An antibody Fv against a Sel1 repeat protein

The starting design was an antibody Fv that rested, mainly through VL, on the helices and loops of a Sel1 repeat family protein from Mortierellaceae. All structures and binding outcomes described here were computed, not measured.

Target: MEWYLKAASQGCAAAQINIGVLYEQGHGVPQDYAQAADWYFRAARHGLVDAQHNIGVFFELGQGLPQDYSKAMEWYQKAAEKGHLGSRERLVALKEQGHGVRKDTKKQGILRRFFN

Starting design: VH: EVQLQQSGPELVQPGASVKISCKTSGYNFTSNKMHWVKQSHGKSLEWIGGIDPKNGKTSYKQSFKDKATLTVDKSSSTAYMELNSLTSEDSAVYYCATNNFEYWGQGTLVTVSA VL: DILLTQSPAILSVSPGERVSFSCRASQSVYPLLHWFQQRINGSPRLLIEYTEDLVSGIPSRFSGSGSGTDFTLTINSVESEDIADYYCQQVYKTPLTFGSGTKLEIK

Folding the sequences together gives this model.
Amino acid sequence: MEWYLKAASQGCAAAQINIGVLYEQGHGVPQDYAQAADWYFRAARHGLVDAQHNIGVFFELGQGLPQDYSKAMEWYQKAAEKGHLGSRERLVALKEQGHGVRKDTKKQGILRRFFN
Amino acid sequence: EVQLQQSGPELVQPGASVKISCKTSGYNFTSNKMHWVKQSHGKSLEWIGGIDPKNGKTSYKQSFKDKATLTVDKSSSTAYMELNSLTSEDSAVYYCATNNFEYWGQGTLVTVSA
Amino acid sequence: DILLTQSPAILSVSPGERVSFSCRASQSVYPLLHWFQQRINGSPRLLIEYTEDLVSGIPSRFSGSGSGTDFTLTINSVESEDIADYYCQQVYKTPLTFGSGTKLEIK
Repeated sequence: MEWYLKAASQGCAAAQINIGVLYEQGHGVPQDYAQAADWYFRAARHGLVDAQHNIGVFFELGQGLPQDYSKAMEWYQKAAEKGHLGSRERLVALKEQGHGVRKDTKKQGILRRFFN
Repeated sequence: EVQLQQSGPELVQPGASVKISCKTSGYNFTSNKMHWVKQSHGKSLEWIGGIDPKNGKTSYKQSFKDKATLTVDKSSSTAYMELNSLTSEDSAVYYCATNNFEYWGQGTLVTVSA
Repeated sequence: DILLTQSPAILSVSPGERVSFSCRASQSVYPLLHWFQQRINGSPRLLIEYTEDLVSGIPSRFSGSGSGTDFTLTINSVESEDIADYYCQQVYKTPLTFGSGTKLEIK
């Protein structure tokens, strides 16, 4: 914990996500989802893809963040666009459960793939 | 288009009750928690409570637990707030808002006659 | 309850000026802080969610920043349509709370 905090104070995104994981799991500190979310947001704002995915999970489950499926899908989309496979899988699953507002995305998805 | 349409203004006497409606459209009503907010004239916004339309579970600010009752009607996609035992301190504009506070009703003015 | 202290109560600026609104929380709430605009006779309008995320449809002249207990809303170049009251809100824990507001006036 201590050397992660020192690196994180200097803006190291990898240290920030590791601190988030320690709080999420309660390793070396009492488990605290709000603190985990804080550190994941810091890392995600530096563009760290795994942190963007973890924010998506927190919105989906309502851990440390108010449960919000639309926000979860937004964050999963950010990570998926950068190649995060787990985020893509969660995004598809949430759409199949009817949480998105998109209609007939299967047709749009095929066309976007060819033109992206 | 997401819309939250509230019932019209109420002029009531002290001790009465009022039931404000918030009819929604343009989003999945049962997947989104609904919040209610009070704003007295010239003052800040005050959270009253929230309700989960899926199961009717509520949460309230302590000061409103005996004042407000939140309910929903899933079939009409409408949320309700009943205010009881009204006093002049209950005179305010009351808003409904979506879970993320992105969409708000137009507000319902409740005036409790002096 | 988490107290949100907004300062100043009134900001008076000329069109085109940069303005900043301050919100201080009684405990750490990052990133669970939102900013709202409320024009006279209007409903609150969400401008910034989760400290610094600009809501779709809100002009890019609005921005948010902050950490821990100190949060700032900034309008890069004030326009006459920005005359309104501005509120911060924490969604960190119930009861959800709002700041007392800052009124923006245009000279």

Numbering runs sequentially along each chain, and residues without a VH or VL label belong to the target. VL Y30, P31 and Y50 gathered around F41, with VL Y50 also reaching F59 and K71. R45 formed salt bridges with VL E52 and D53, and K71 with VL E49. VL L32 and V91 lay against the loop residues L65 and P66, while VH N99 hydrogen-bonded to the Q67 backbone. Each mutant was compared with the parent sequence, meaning the best design up to that point.

VL L32I/E52Q/D53N sharply reduced predicted binding. The mutant could not be placed reliably on the target. Neutralizing both acidic partners of R45 was a plausible cause, although the altered side chain against L65 may have contributed.

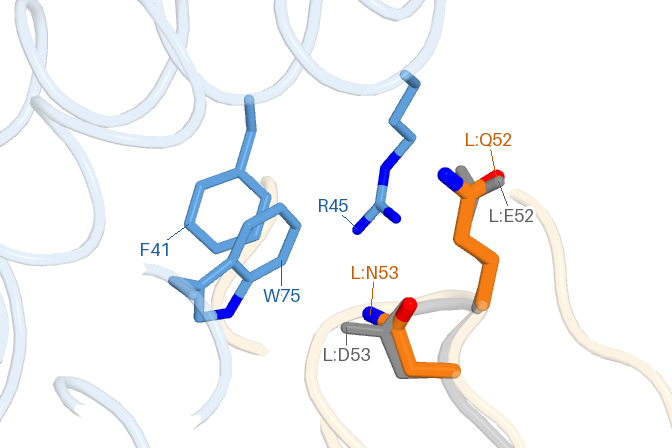
VL E52Q/D53N overlaid on the parent pose near F41, R45 and W75, with old side chains gray, new ones orange and target residues blue. Dashes in these pictures mark polar contacts in a single prediction; some don't hold up in repeat predictions, and the text doesn't count them.

With VL E52D alone, predicted affinity decreased steeply, and no dependable pose emerged. The glutamate had both packed against R45 and paired with its charge. Aspartate is one methylene shorter, which suggested that charge without reach was insufficient.

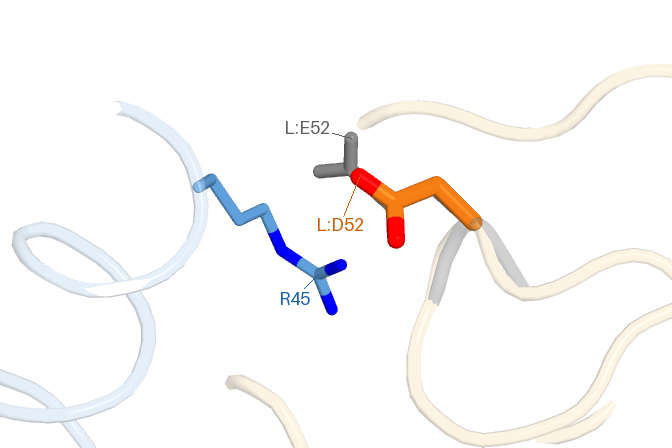
VL E52D overlaid on the parent pose beside R45.

VL Y30E/L32M/Y50F also greatly reduced predicted binding. It put an acid where VL Y30 had touched D38 and F41, changed the contact with L65 and removed the VL Y50 hydroxyl. Repulsion from D38 was possible, but no convincing complex was available to examine.

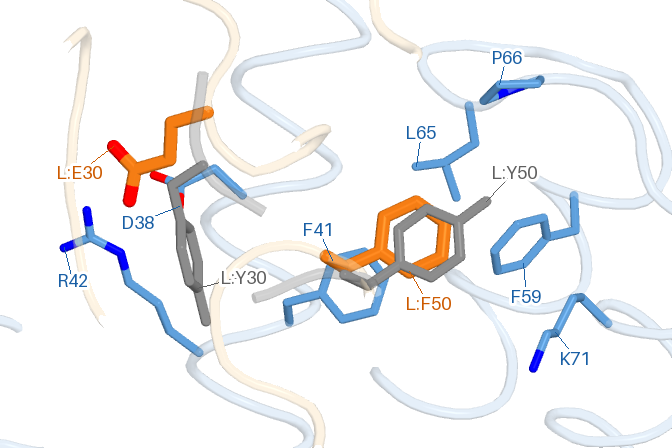
VL Y50F and Y30E among D38, F41, F59 and K71.

For VL S28D/Y50G/V91A, predicted affinity decreased markedly, leaving the pose uncertain. The substitutions placed an acid near D38, deleted the ring lying on F41, F59 and K71, and trimmed the contact with P66. Any of these could have been costly.

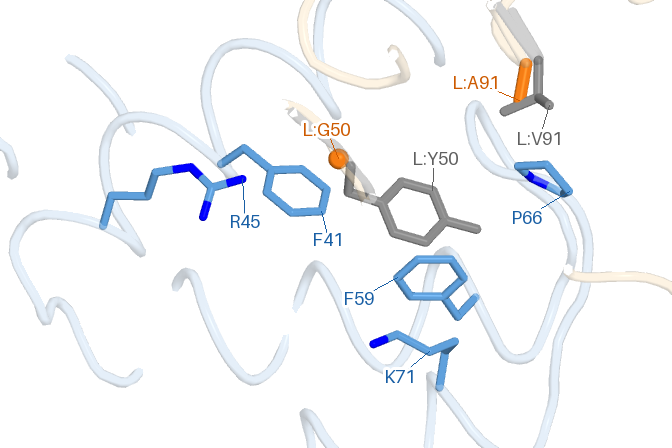
VL Y50G/V91A overlaid on the parent pose near F41, F59, P66 and K71.

VL Y30I improved predicted binding. The tyrosine had packed on D38 and F41 and hydrogen-bonded to R45, whereas isoleucine kept only the D38 contact. The Fv shifted and VL Y50 gained packing on L65, so the smaller residue may have allowed better seating. This mutant became the parent sequence.

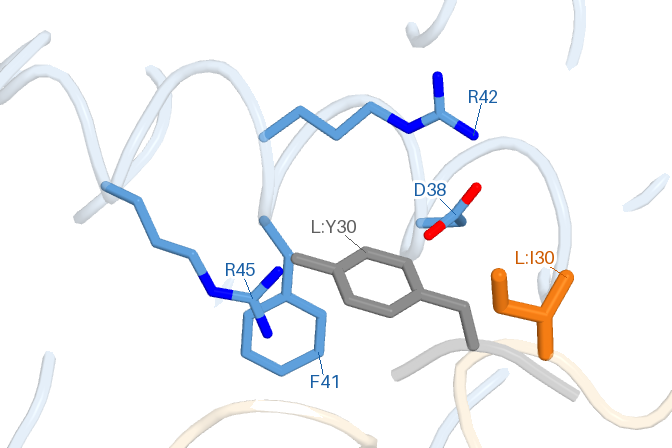
VL Y30I near D38, F41 and R45.

Predicted affinity decreased with VH N99Y. The hydrogen bond to the Q67 backbone disappeared, and the ring only grazed D68, S70 and V101. New packing of VL Y50 on P66 apparently did not compensate.

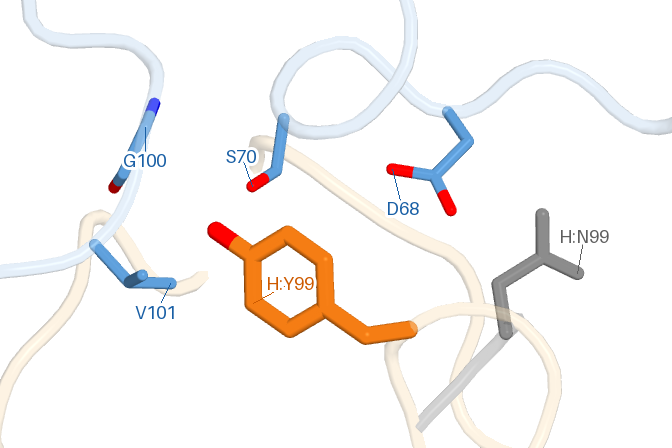
VH N99Y near D68, S70 and V101, with the parent overlaid on the new pose.

VL Y50V caused a large decrease in predicted affinity, with no trustworthy pose. The tyrosine had spanned F41, F59 and L65 while its backbone bonded to R45. Valine is hydrophobic but probably too short to cover that surface.

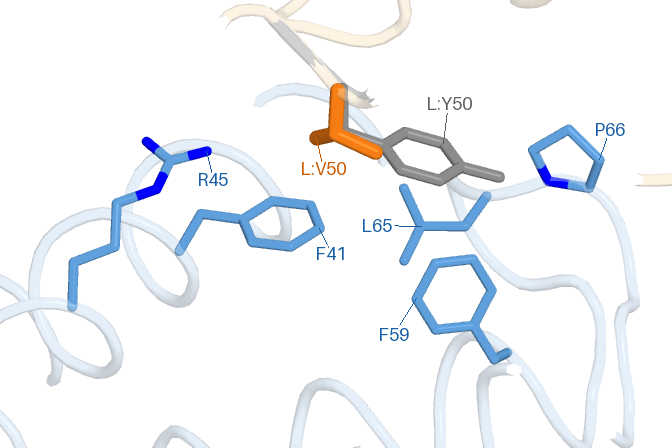
VL Y50V overlaid on the parent pose near F41, R45, F59 and L65.

In VH S31G/N32L/N99Y, predicted binding was reduced. The leucine packed on V101 and the tyrosine on P66 and Q67, but hydrogen bonds to H99 and to the Y69 and Q67 backbones were lost. The new packing seemed a poor exchange in this pose.

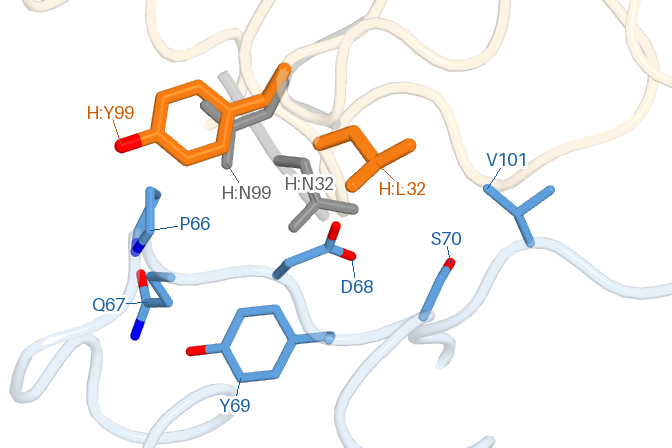
VH N99Y and N32L near P66, Q67, Y69 and V101.

Combining VH K54F/N99D with VL P31A decreased predicted affinity. The phenylalanine reached G98, and the aspartate paired with K71 but sat close to the like-charged D68. The alanine kept only F41 from the proline's wider footprint. As the Fv shifted, the VL E49 salt bridge and the VL Y50 bond to R45 were lost, so no single cause stood out.

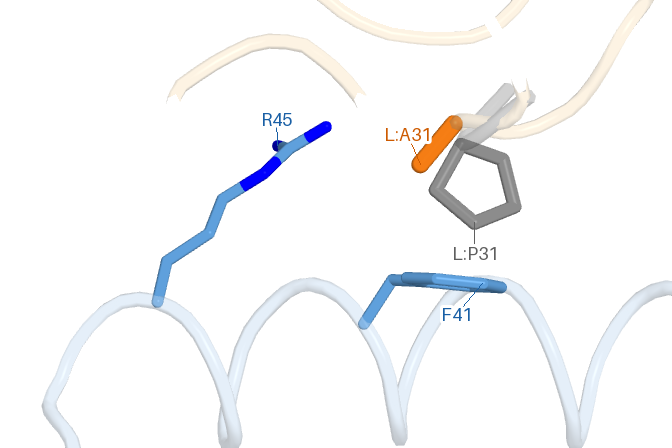
VL P31A near F41 and R45, with the parent overlaid on the new pose.

VL P31A by itself reduced predicted binding. Proline had fitted against A34, A37, D38 and F41, while alanine merely brushed the last two, and VL Y50 left L65. The ring probably supplied both contact surface and loop rigidity.

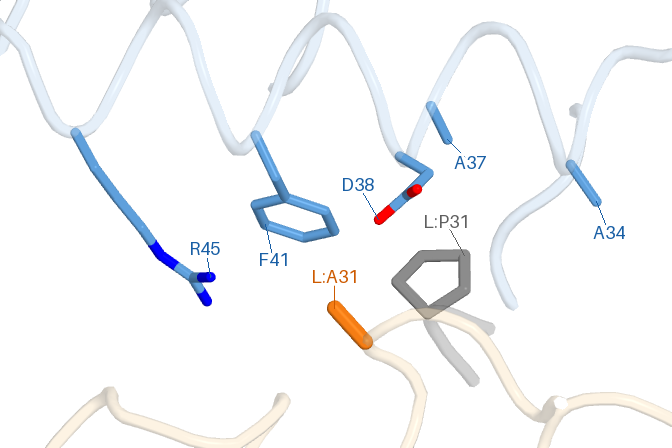
VL P31A beside A34, A37, D38 and F41.

Predicted affinity likewise decreased with VL P31S. Serine hydrogen-bonded to D38 but gave up the proline's packing, and VL V91 came off P66. A snug nonpolar fit seemed more valuable here than a polar bond.

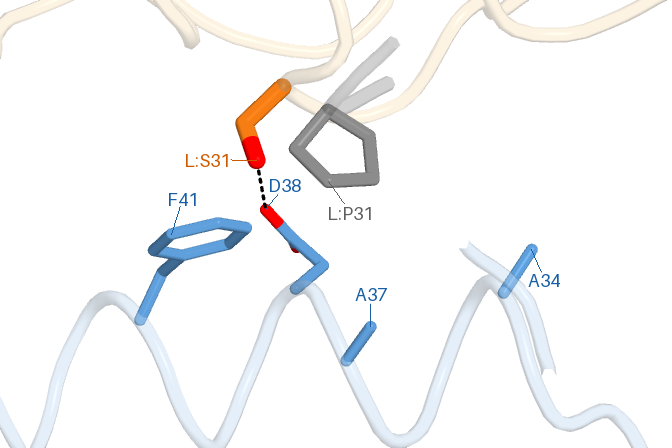
VL P31S beside A34, A37, D38 and F41.

VH N32R with VL E52I/V91I reduced predicted binding. The arginine bonded to S70 in place of the Y69 backbone, and VL I91 stayed on P66. VL I52 packed on F41, R42 and R45 but could not pair with a charge. In the shifted pose R45 also lost its bonds to VL D53 and Y50, which may have outweighed the added packing.

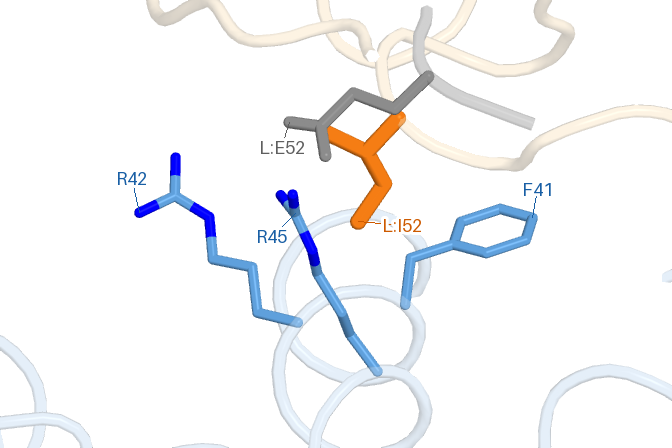
VL E52I near F41, R42 and R45.

With VH N32L/E102K and VL V91D, predicted affinity increased. VH K102 formed a salt bridge with E74, where the glutamate had made no lasting contact. VL D91 traded packing on P66 for a salt bridge with K71, which VL E49 released. VH L32 gave up the Y69 backbone bond and only skimmed S70. The Fv moved, bringing VH S31 to G100 and VH K54 to Q97, while VH N99 left Q67. Better charge matching was a likely explanation, though no substitution was tested alone. All three were carried forward.

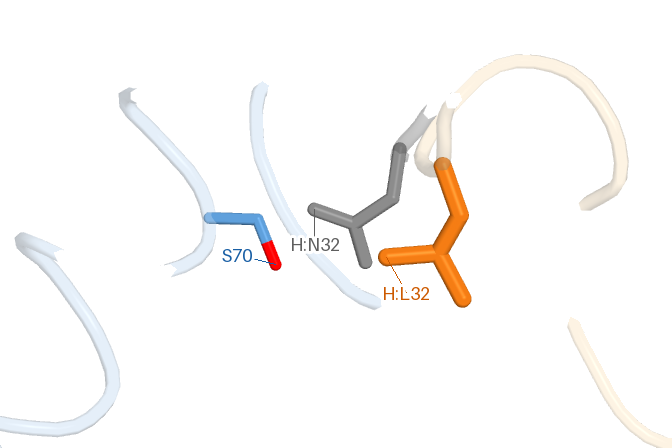
VH N32L near S70, with the parent overlaid on the new pose.

VL Y92W reduced predicted binding. Tryptophan packed on A34 and P66, which tyrosine had scarcely reached, but VL L32 lost F41 and the VH contacts with G100 and Q97 went too. The larger ring may have nudged its neighbors out of position.

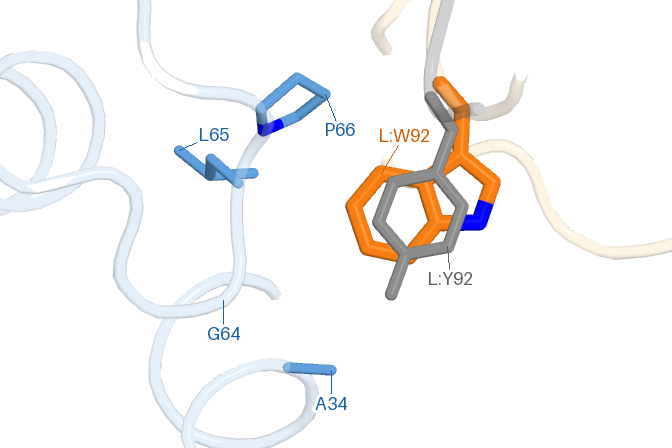
VL Y92W near A34, G64, L65 and P66.

VH N99Y, made on this newer parent sequence, greatly improved predicted binding. Asparagine now only brushed S70, whereas tyrosine hydrogen-bonded to E74 and packed on E74 and V101. VH N28 engaged G100 and V101, and VH N100 bonded to S70, although the VH S31 contact with G100 and the VH K54 bond to Q97 lapsed. The earlier shift had presumably left no Q67 bond to sacrifice and brought E74 within reach. The substitution was kept.

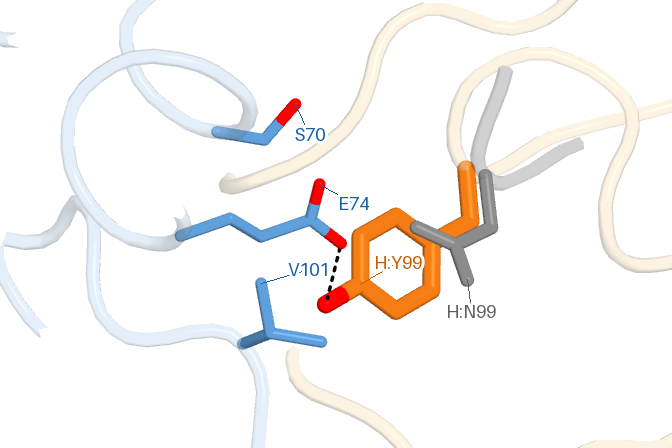
VH N99Y near S70, E74 and V101.

Predicted affinity decreased sharply for VH N100S with VL L32V/D53A. The serine bonded to D68 instead of S70, and the alanine lost a faint contact with W75. Valine retained F41 but not the leucine's contacts with F59, L65 and P66. The bonds from VH Y99 to E74 and VL Y50 to R45 also broke, suggesting a general loosening.

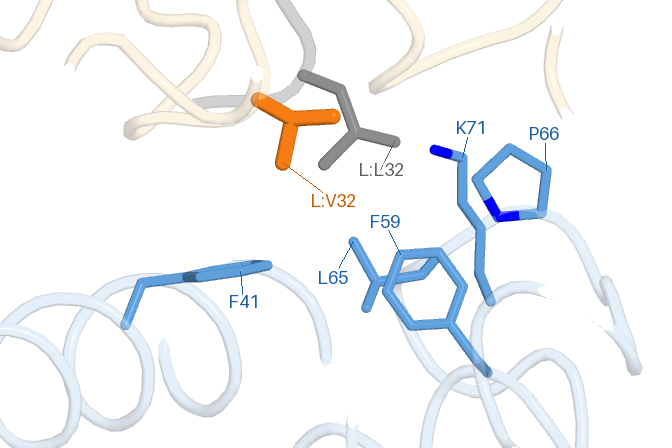
VL L32V near F41, F59, L65 and P66.

VH Y99D/N100S with VL I30V strongly reduced predicted binding. The aspartate surrendered E74 and V101 and sat near the negative D68, the serine lost the S70 bond, and the valine no longer reached A34. VL L32 also left F41 and F59. A restored salt bridge from VL D53 to R45 apparently could not offset these losses.

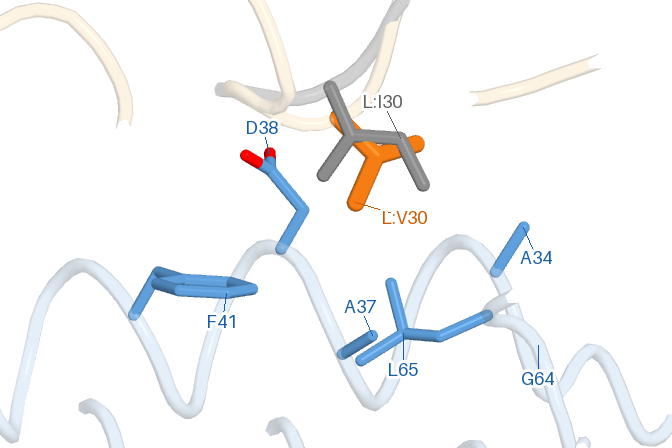
VL I30V near A34, D38 and F41.

With VH Y27D, predicted affinity decreased. The tyrosine had only grazed V101 and K103, and the aspartate made no persistent contact. However, VH N28 lost its bonds to the G100 and V101 backbones and VH S31 left H99, so the ring may have supported the shape of CDR-H1.

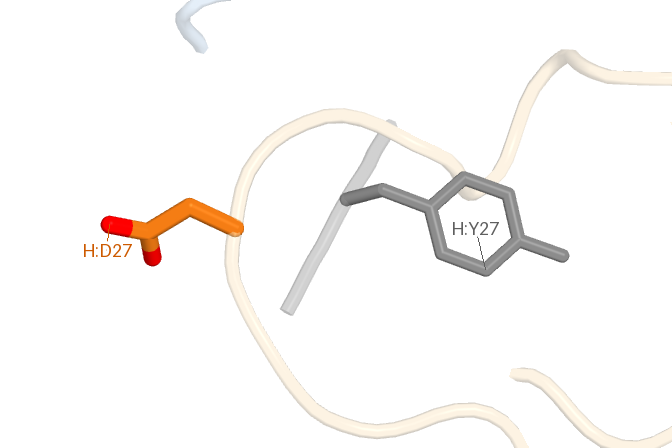
VH Y27D, with the parent overlaid on the new pose and no target residue close enough to draw.

The best design overall carried VH N32L/N99Y/E102K and VL Y30I/V91D. Its predicted binding was greatly improved over the start, and its interface was modelled with confidence.

Final design: VH: EVQLQQSGPELVQPGASVKISCKTSGYNFTSLKMHWVKQSHGKSLEWIGGIDPKNGKTSYKQSFKDKATLTVDKSSSTAYMELNSLTSEDSAVYYCATYNFKYWGQGTLVTVSA VL: DILLTQSPAILSVSPGERVSFSCRASQSVIPLLHWFQQRINGSPRLLIEYTEDLVSGIPSRFSGSGSGTDFTLTINSVESEDIADYYCQQDYKTPLTFGSGTKLEIK

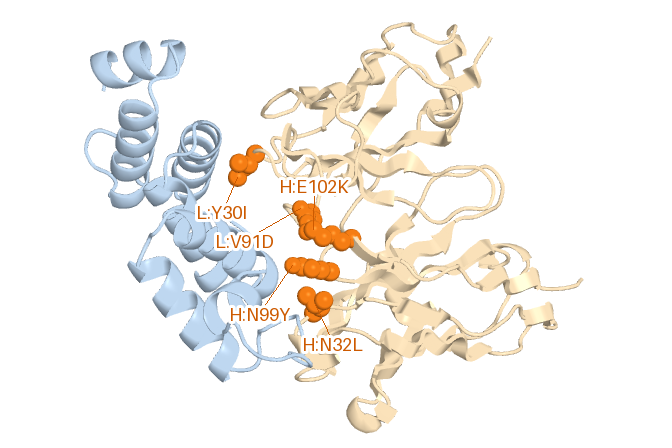
The final complex, with the target pale blue, the Fv pale orange and side chains that differ from the start as orange spheres.

Taken together, the predictions favored a nonpolar core against F41, F59 and the L65 and P66 loop, with tyrosine at VL 50, proline at VL 31 and leucine at VL 32, although the leucine was never varied alone. Isoleucine suited VL 30, beside A34 and D38. Around this core they favored matched charges, with glutamate at VL 52 for R45 and, on evidence from a combined mutant, aspartate at VL 91 for K71 and lysine at VH 102 for E74. Tyrosine at VH 99 helped only once it could reach E74 and V101. VH N100 bonded to S70, and VH N28 held the backbone from G98 to V101, apparently supported by VH Y27.

The predictions disfavored shrinking VL Y50 or P31, shortening VL E52 and enlarging VL Y92. Mutants that removed the acids facing R45 or placed acids near D38 or D68 also fared poorly, though always alongside other substitutions.